Side-chain replacements in a minibinder against a bacterial dinitrogenase cofactor biosynthesis domain

The starting design is an 87-residue minibinder that sets three helices against a bacterial dinitrogenase iron-molybdenum cofactor biosynthesis domain-containing protein, at a site made largely of loops.

Target sequence: MKIAVTAKGGSLSAQTDERFGRCKYFVIVDSDTMGFTIIENPSFGAASGAGPAAAREISKHSVEVLLTGNVGVNAQQALDAVGVKVVTGIGGLTVKEAVENYLKQQ

Starting binder sequence: SKRERELYKLENKLDDEADDVVDKLGDEDKKLAKDFDEFLKKGGLVKDFKIPKGMKLSPLMKEAVKKAEERENISRELNGEPLIDYQ

This is the structural model for those sequences.
């Protein structure tokens, strides 16, 4: 499956970012291969609509699950609308650790 | 830290409020709002955004700018940068 992680850098060893709509990067991990792609978040500086735009952006990448720290109300509604499962409370981990921890709970 | 967690929550609240304000903007504000958004996405500071000479901002557009100023200072505090006094 495809798992998106909000990140401060573009690698599996990067720290997770607690922000969703204003994170610097999304790291999209394929849980079957541990291959990944990196998206620089185009909504990082947006005046408004950062959460909904970020949700729309990751939806283009067949993301099933998002691992992040927090989401706002509008971001949550947008993620629900595109069918992405949201896991909050992620912090203080690398991207790889966040994904491995999630997969252990499945 | 507790302060950082408070700032993340405040940023989310301000983003939700800004979304609501921008959703209410009339057609007369649409081009300015788009230009503002593009300017900020390129790393511009709100204080540096230039409003066309003689243009009156609607109350809603003024509110949108104020939300952007507040969010900008939350990001600056999270990054350890000096706050900008927007008065």
């Amino acid at each position: 499956m495809k798992i998106a992680v909000t990140a401060k850098g573009g690698s599996l060893s990067a720290q997770t970012d607690e922000r969703f709509g204003r994170c610097k990067y999304f790291v999209i991990v394929d849980s079957d291969t541990m291959g990944f792609t990196i998206i620089e978040n185009p909504s990082f500086g947006a005046a408004s609509g950062a959460g909904p735009a970020a949700a729309r952006e990751i939806s283009k990448h067949s993301v099933e699950v998002l691992l992040t720290g927090n989401v706002g109300v509008n971001a949550q509604q947008a993620l629900d609308a595109v069918g992405v499962k949201v896991v909050t409370g992620i912090g203080g981990l690398t991207v790889k650790e966040a994904v491995e921890n999630y997969l252990k709970q499945q | 830290s507790k302060r950082e967690r408070e700032l993340y929550k405040l940023e989310n609240k301000l983003d939700d409020e800004a979304d609501d304000v921008v959703d209410k903007l009339g057609d007369e504000d649409k081009k300015l709002a788009k230009d503002f958004d593009e300017f900020l996405k390129k790393g511009g500071l709100v204080k540096d955004f230039k409003i066309p000479k003689g243009m009156k901002l609607s109350p809603l557009m003024k509110e949108a700018v104020k939300k952007a100023e507040e969010r900008e200072n939350i990001s600056r505090e999270l990054n350890g940068e000096p706050l900008i006094d927007y008065q």

Helix 1 of the binder makes most of the contacts. Its Tyr8, Glu11 and Asp15 face the target's charged patch of Glu18, Arg19 and Arg22, while its Asn12, Asp16 and Asp19 meet target Gly72, Val73, Asn74 and Gly49. Further along, binder Val22 rests on target Ser48. Helix 2 brings Phe36, Asp37, Leu40 and Lys41 against the target loop at Ala46 and Ala47, and helix 3 puts Arg71 beside target Arg22.

The structures are predictions and the binding outcomes are computed from them, so nothing here is measured. Each variant makes one replacement in the incumbent, the best design so far, and is compared with it.

1. Asn12Phe puts an aromatic ring in binder helix 1, where the asparagine lies against target Gly72. Predicted binding is much weaker, and the starting design remains the incumbent. The variant cannot be placed on the target with confidence, so there are no new contacts to read. Packing against glycine brings a side chain close to the main chain, and there may be no room for a ring.

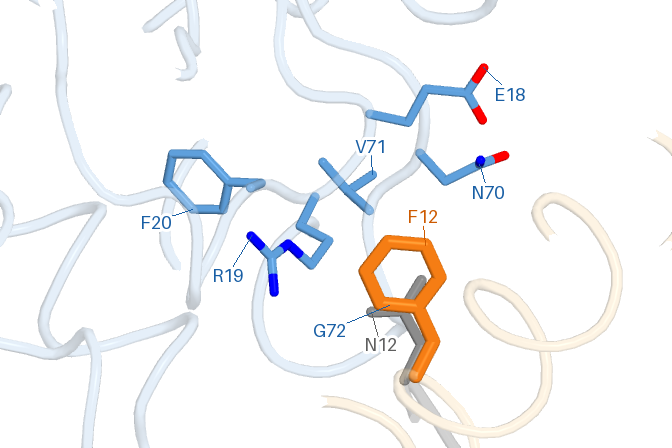
Asn12Phe near target Glu18, Arg19, Phe20, Asn70, Val71 and Gly72, with the old side chain in gray, the new one in orange and target residues in blue. Throughout, dashed lines are the polar contacts of just the one model drawn; the text goes by what most predictions agree on, which may be fewer bonds.

2. Lys41Gln removes the positive charge from a helix 2 residue that leans on target Ala46. Predicted binding is reduced, and the lysine stays. Glutamine still reaches Ala46 and also touches target Gly45, so lost contact is not the explanation. The lysine's charge or long, flexible chain may matter.

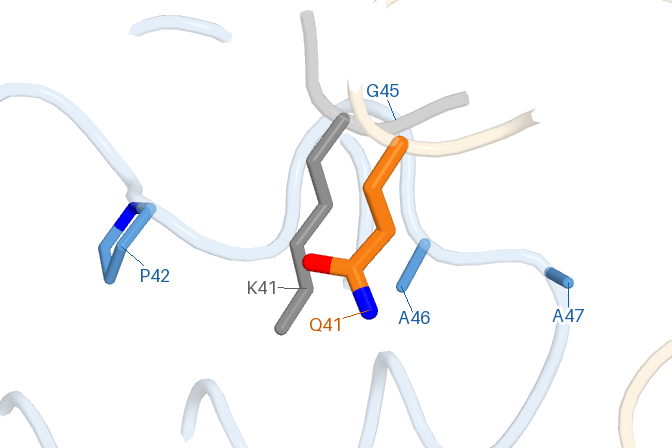
Lys41Gln beside target Pro42, Gly45, Ala46 and Ala47.

3. Ser75Glu lengthens and charges a helix 3 residue that has no consistent contact with the target. Predicted binding is improved, and this variant becomes the incumbent. Glu75 forms a salt bridge with target Arg19, which also gains one from binder Glu11, while binder Arg5 now packs and pairs with target Glu18. Glutamate probably reaches a charge that serine could not, helping to organize the pairing across this patch.

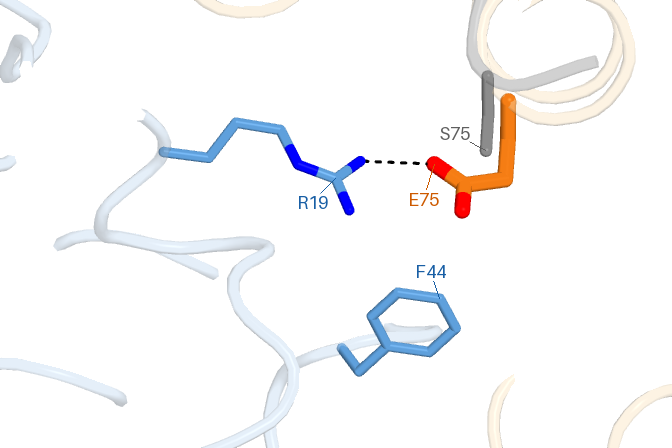
Ser75Glu with target Arg19 and Phe44.

4. Asp37Leu substitutes a hydrocarbon for the helix 2 carboxylate that sits against target Ala47 and hydrogen-bonds to its backbone. The variant has weaker predicted binding and is set aside. Leucine touches target Ala47 and Ser48 but cannot make the hydrogen bond, and binder Lys41 comes off target Ala46. A salt bridge appears between binder Glu11 and target Arg22, yet it apparently cannot make up for the looser hold on the loop.

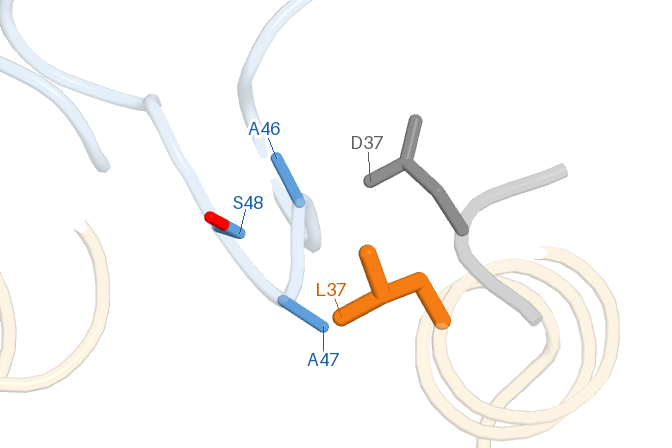
Asp37Leu against target Ala46, Ala47 and Ser48.

5. Tyr8Phe takes the hydroxyl off the helix 1 ring that lies on target Glu18 and Arg19. Predicted binding is stronger, so Phe8 joins Glu75 in the incumbent. The ring touches the same two residues, and the contacts alone do not account for the gain. Perhaps the ring does the work against their aliphatic stems, while the hydroxyl costs something to remove from water.

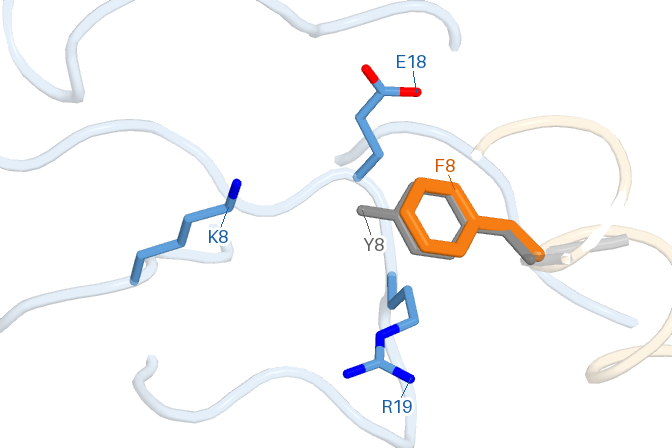
Tyr8Phe with target Lys8, Glu18 and Arg19.

6. Phe36Arg exchanges the helix 2 ring that covers target Ala47 for a long, charged side chain. This greatly reduces predicted binding, and Phe36 is retained. Arginine finds no lasting partner on the target, and neighboring binder Asp37 loses its backbone hydrogen bond to target Ala47 and its contact with Ala46. Binder Glu11 again pairs with target Arg22. The phenyl ring probably gives the alanine a fitted nonpolar surface that helps keep the loop in register.

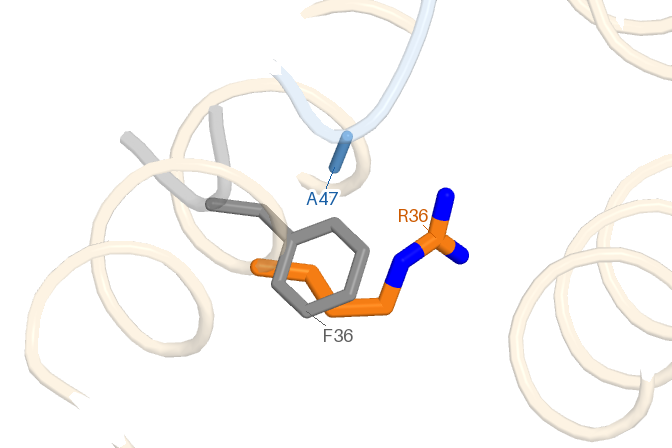
Phe36Arg near target Ala47.

7. Lys41Leu puts a branched, nonpolar side chain where the binder's lysine meets target Ala46. Predicted binding is far weaker, leaving the incumbent in place. Leucine touches target Gly45 and Ala46, just as glutamine did, so the contacts do not explain the size of the loss. Both replacements are shorter than lysine and uncharged, and either difference could be responsible.

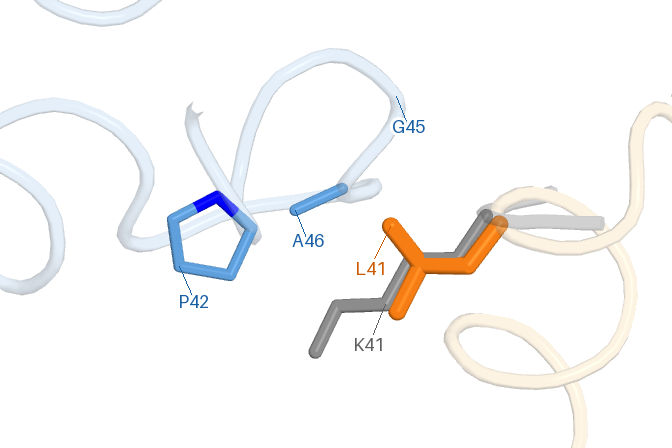
Lys41Leu beside target Pro42, Gly45 and Ala46.

8. Asp16Glu adds a methylene to the helix 1 acid that nestles against target Val73 and Asn74 and hydrogen-bonds to the backbone of both. Predicted binding is essentially unchanged, and the incumbent keeps Asp16. Glutamate holds on to Val73 alone, while binder Arg5 and Asn12 stop packing against target Glu18 and Gly72, respectively. These target residues lie at the start of a helix, where free backbone NH groups welcome a negative charge, so keeping the carboxylate may be enough.

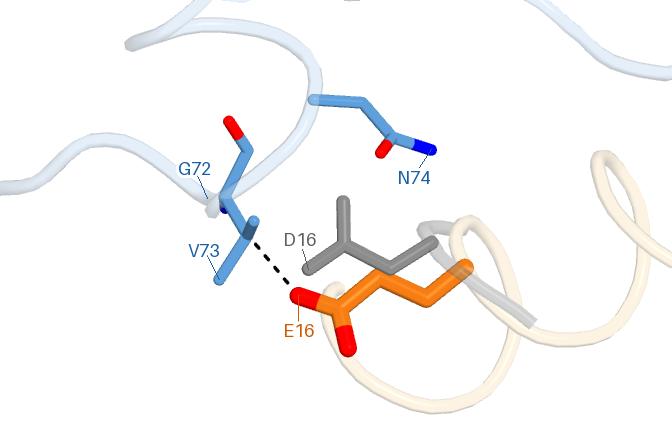
Asp16Glu at target Gly72, Val73 and Asn74.

9. Asp37Leu returns, now in the incumbent carrying Phe8, where the aspartate touches target Ala46 and Ala47 and bonds to the Ala47 backbone. This time predicted binding is sharply reduced, and the replacement is dropped. Leucine again lies on target Ala47 and Ser48, and binder Glu11 pairs with target Arg22, but both Phe36 and Lys41 of the binder lose the loop. The aspartate's hydrogen bond seems to position the loop for its neighbors.

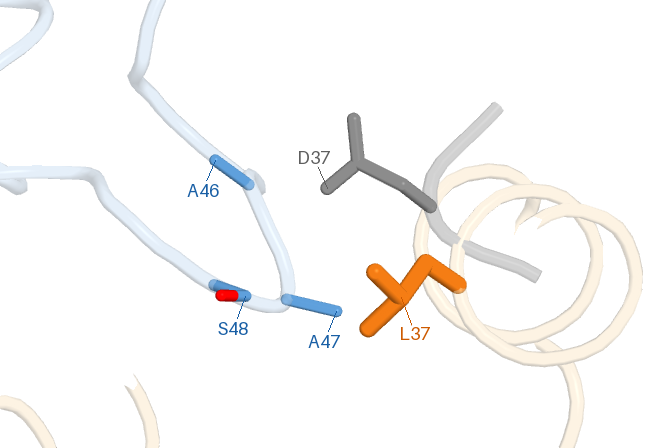
Asp37Leu with target Ala46, Ala47 and Ser48.

10. Asp15Val places a small, branched hydrocarbon where helix 1 forms a salt bridge with target Arg22. Predicted binding is much weaker, so Asp15 stays. No reliable bound arrangement emerges for this variant. Losing the salt bridge is the likely cause, particularly with the positive charge of binder Arg71 so close to that arginine.

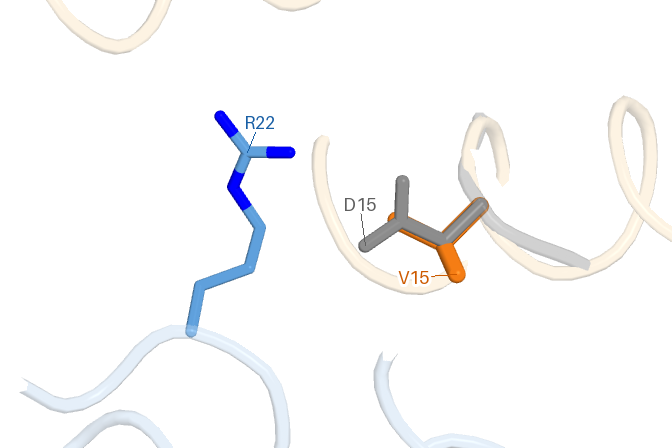
Asp15Val opposite target Arg22.

11. Asp16Asn keeps the size of the binder side chain that bonds to the backbone of target Val73 and Asn74, but removes its charge. Predicted binding is weaker, and the incumbent stands. Asparagine only grazes the two residues, and the packing of binder Arg5 and Asn12 is lost. Since the tolerated glutamate lost that same packing, the difference probably lies in the carboxylate and its backbone hydrogen bonding. Charge appears to matter more than length here.

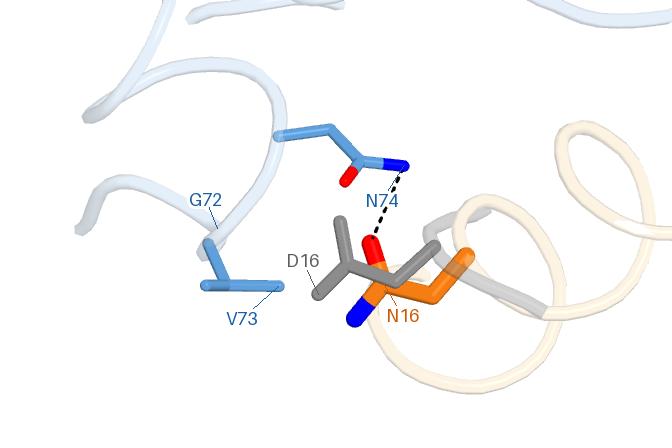
Asp16Asn at target Gly72, Val73 and Asn74.

12. Val22Phe enlarges the helix 1 residue that rests on target Ser48. With improved predicted binding, this variant takes over as the incumbent. The ring spans target Ala47 and Ser48, plausibly covering loop surface that valine left open. Elsewhere in the binder, Asp16 gains a hydrogen bond to target Asn74 but stops packing on Val73, Asp37 leaves target Ala46, and Arg71 moves near the like charge of target Arg19.

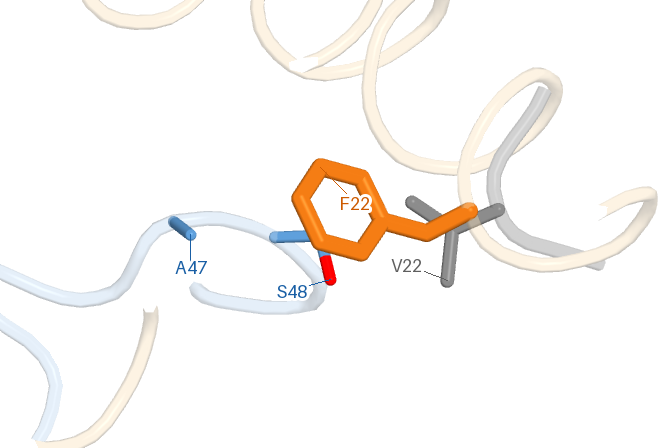
Val22Phe over target Ala47 and Ser48.

13. Lys41Tyr brings a bulky ring to the helix 2 position that contacts target Ala46. Predicted binding is greatly reduced, and Lys41 is kept. Tyrosine merely brushes target Pro42 and Gly45, while binder Phe36 loses target Ala47 and binder Glu75 loses the contact it has in the incumbent with target Phe44. Amide, aliphatic and aromatic replacements have all fallen short here, suggesting a preference for a flexible, positively charged chain, although no charge partner is evident.

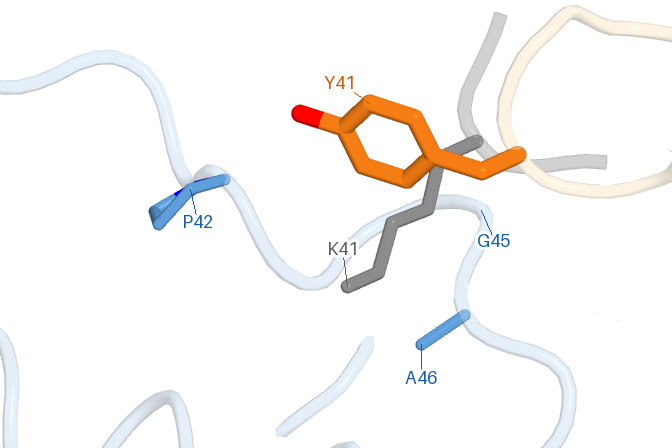
Lys41Tyr beside target Pro42, Gly45 and Ala46.

14. Asp37Trp sets an indole in place of the binder carboxylate bonded to the backbone of target Ala47. The result is far weaker predicted binding, and the aspartate remains. Tryptophan lies on target Ala47 and Ser48 and hydrogen-bonds to the serine, and binder Glu11 pairs with target Arg22. However, binder Phe22, Phe36 and Lys41 all lose their contacts with the loop's alanines. As with leucine, a larger side chain seems to give up the backbone bond and crowd out its neighbors.

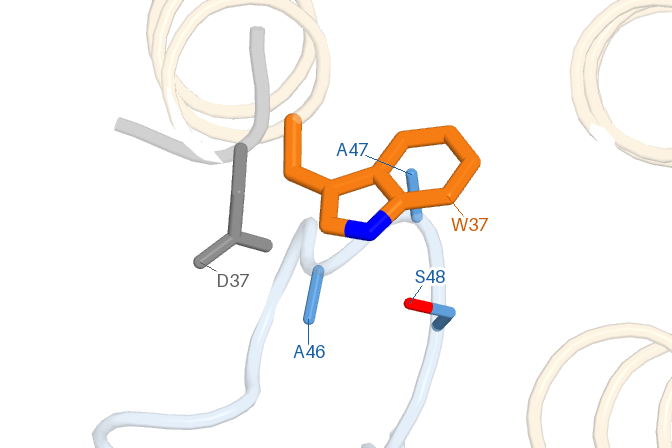
Asp37Trp against target Ala46, Ala47 and Ser48.

15. Arg5Lys changes the basic group that forms a salt bridge from helix 1 to target Glu18. Predicted binding stays about level, and the incumbent retains Arg5. Lysine makes the same salt bridge, so the shape of the guanidinium group appears unimportant.

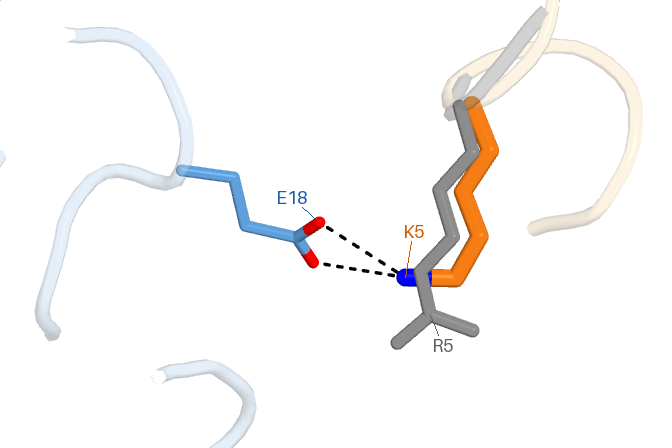
Arg5Lys facing target Glu18.

16. Phe36Trp enlarges the binder ring that sits over target Ala47. Predicted binding is reduced, and the replacement is not carried forward. Tryptophan makes no steady contact with the target, and binder Arg71 moves away from target Arg19. The loss is milder than with arginine, but aromatic character alone is apparently insufficient, and the fit of the smaller phenyl ring probably counts.

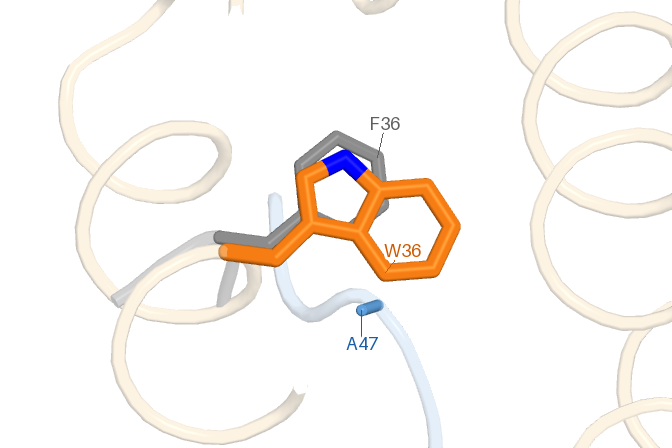
Phe36Trp near target Ala47.

17. Asp19Glu extends the helix 1 acid that hydrogen-bonds to target Asn74 and to the backbone of target Gly49. Predicted binding is weaker, so Asp19 is kept. Glutamate retains the Asn74 bond but only rests against Gly49. Binder Asp15 now touches target Ser48 and bonds to the backbone of Gly49 and Ala50, while binder Glu75 leaves target Phe44 and binder Arg71 draws away from target Arg19. The shorter acid seems better spaced to bridge its two partners without shifting the interface.

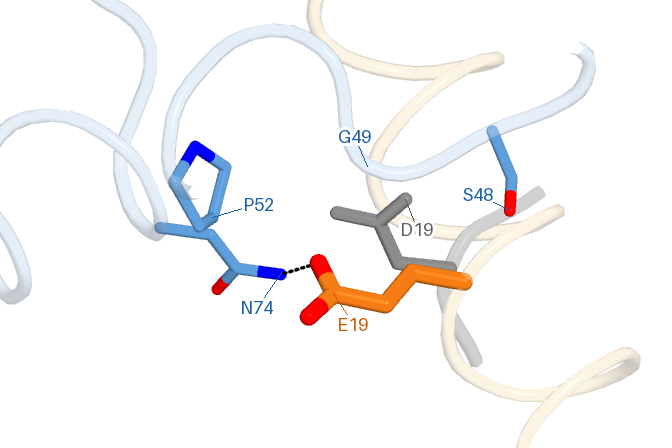
Asp19Glu among target Ser48, Gly49, Pro52 and Asn74.

18. Arg5Gln neutralizes the binder's salt-bridge partner for target Glu18. There is little change in predicted binding, and the incumbent is kept. Glutamine hydrogen-bonds to Glu18 instead, and binder Arg71 is no longer near target Arg19. Together with the lysine result, this suggests that a polar partner suffices here, charged or not.

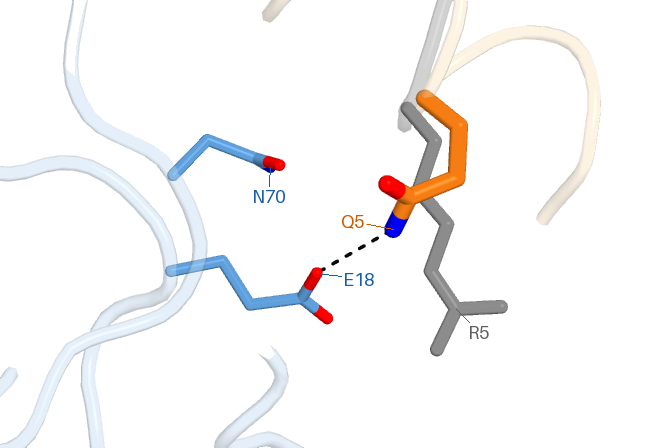
Arg5Gln with target Glu18 and Asn70.

The best design overall is variant 12, which carries Ser75Glu, Tyr8Phe and Val22Phe. Its predicted binding is much stronger than that of the starting design, and its interface is modelled with confidence.

Final binder sequence: SKRERELFKLENKLDDEADDVFDKLGDEDKKLAKDFDEFLKKGGLVKDFKIPKGMKLSPLMKEAVKKAEERENIERELNGEPLIDYQ

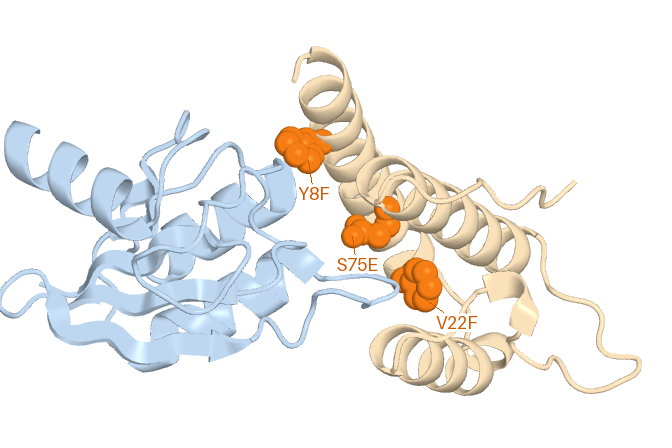
The whole final complex, with the target in pale blue, the binder in pale orange and the side chains that differ from the start as orange spheres.

Against this target, the predictions favor acids facing the two arginines: binder Asp15 for target Arg22, and binder Glu11 and Glu75 for target Arg19. They also favor carboxylates aimed at the target's backbone, with binder Asp16 at Val73 and Asn74, Asp19 at Gly49, and Asp37 at Ala47. Binder position 16 tolerates glutamate, whereas position 19 prefers the shorter aspartate.

Phenylalanine is favored at binder position 8, over target Glu18 and Arg19, and at positions 22 and 36, around target Ala47. Binder Leu40 also touches that alanine but is untested. Lysine is the best residue tried at binder position 41, while position 5 accepts arginine, lysine or glutamine opposite target Glu18.

The changes to avoid, on these predictions, are a bulky ring at binder position 12, loss of the acid at 15, 16 or 37, a larger or charged side chain at 36, and uncharged substitutes at 41. Extra hydrophobic surface is favored where it adds to the packing, as at position 22, but not where it displaces a salt bridge or a hydrogen bond to the target's backbone.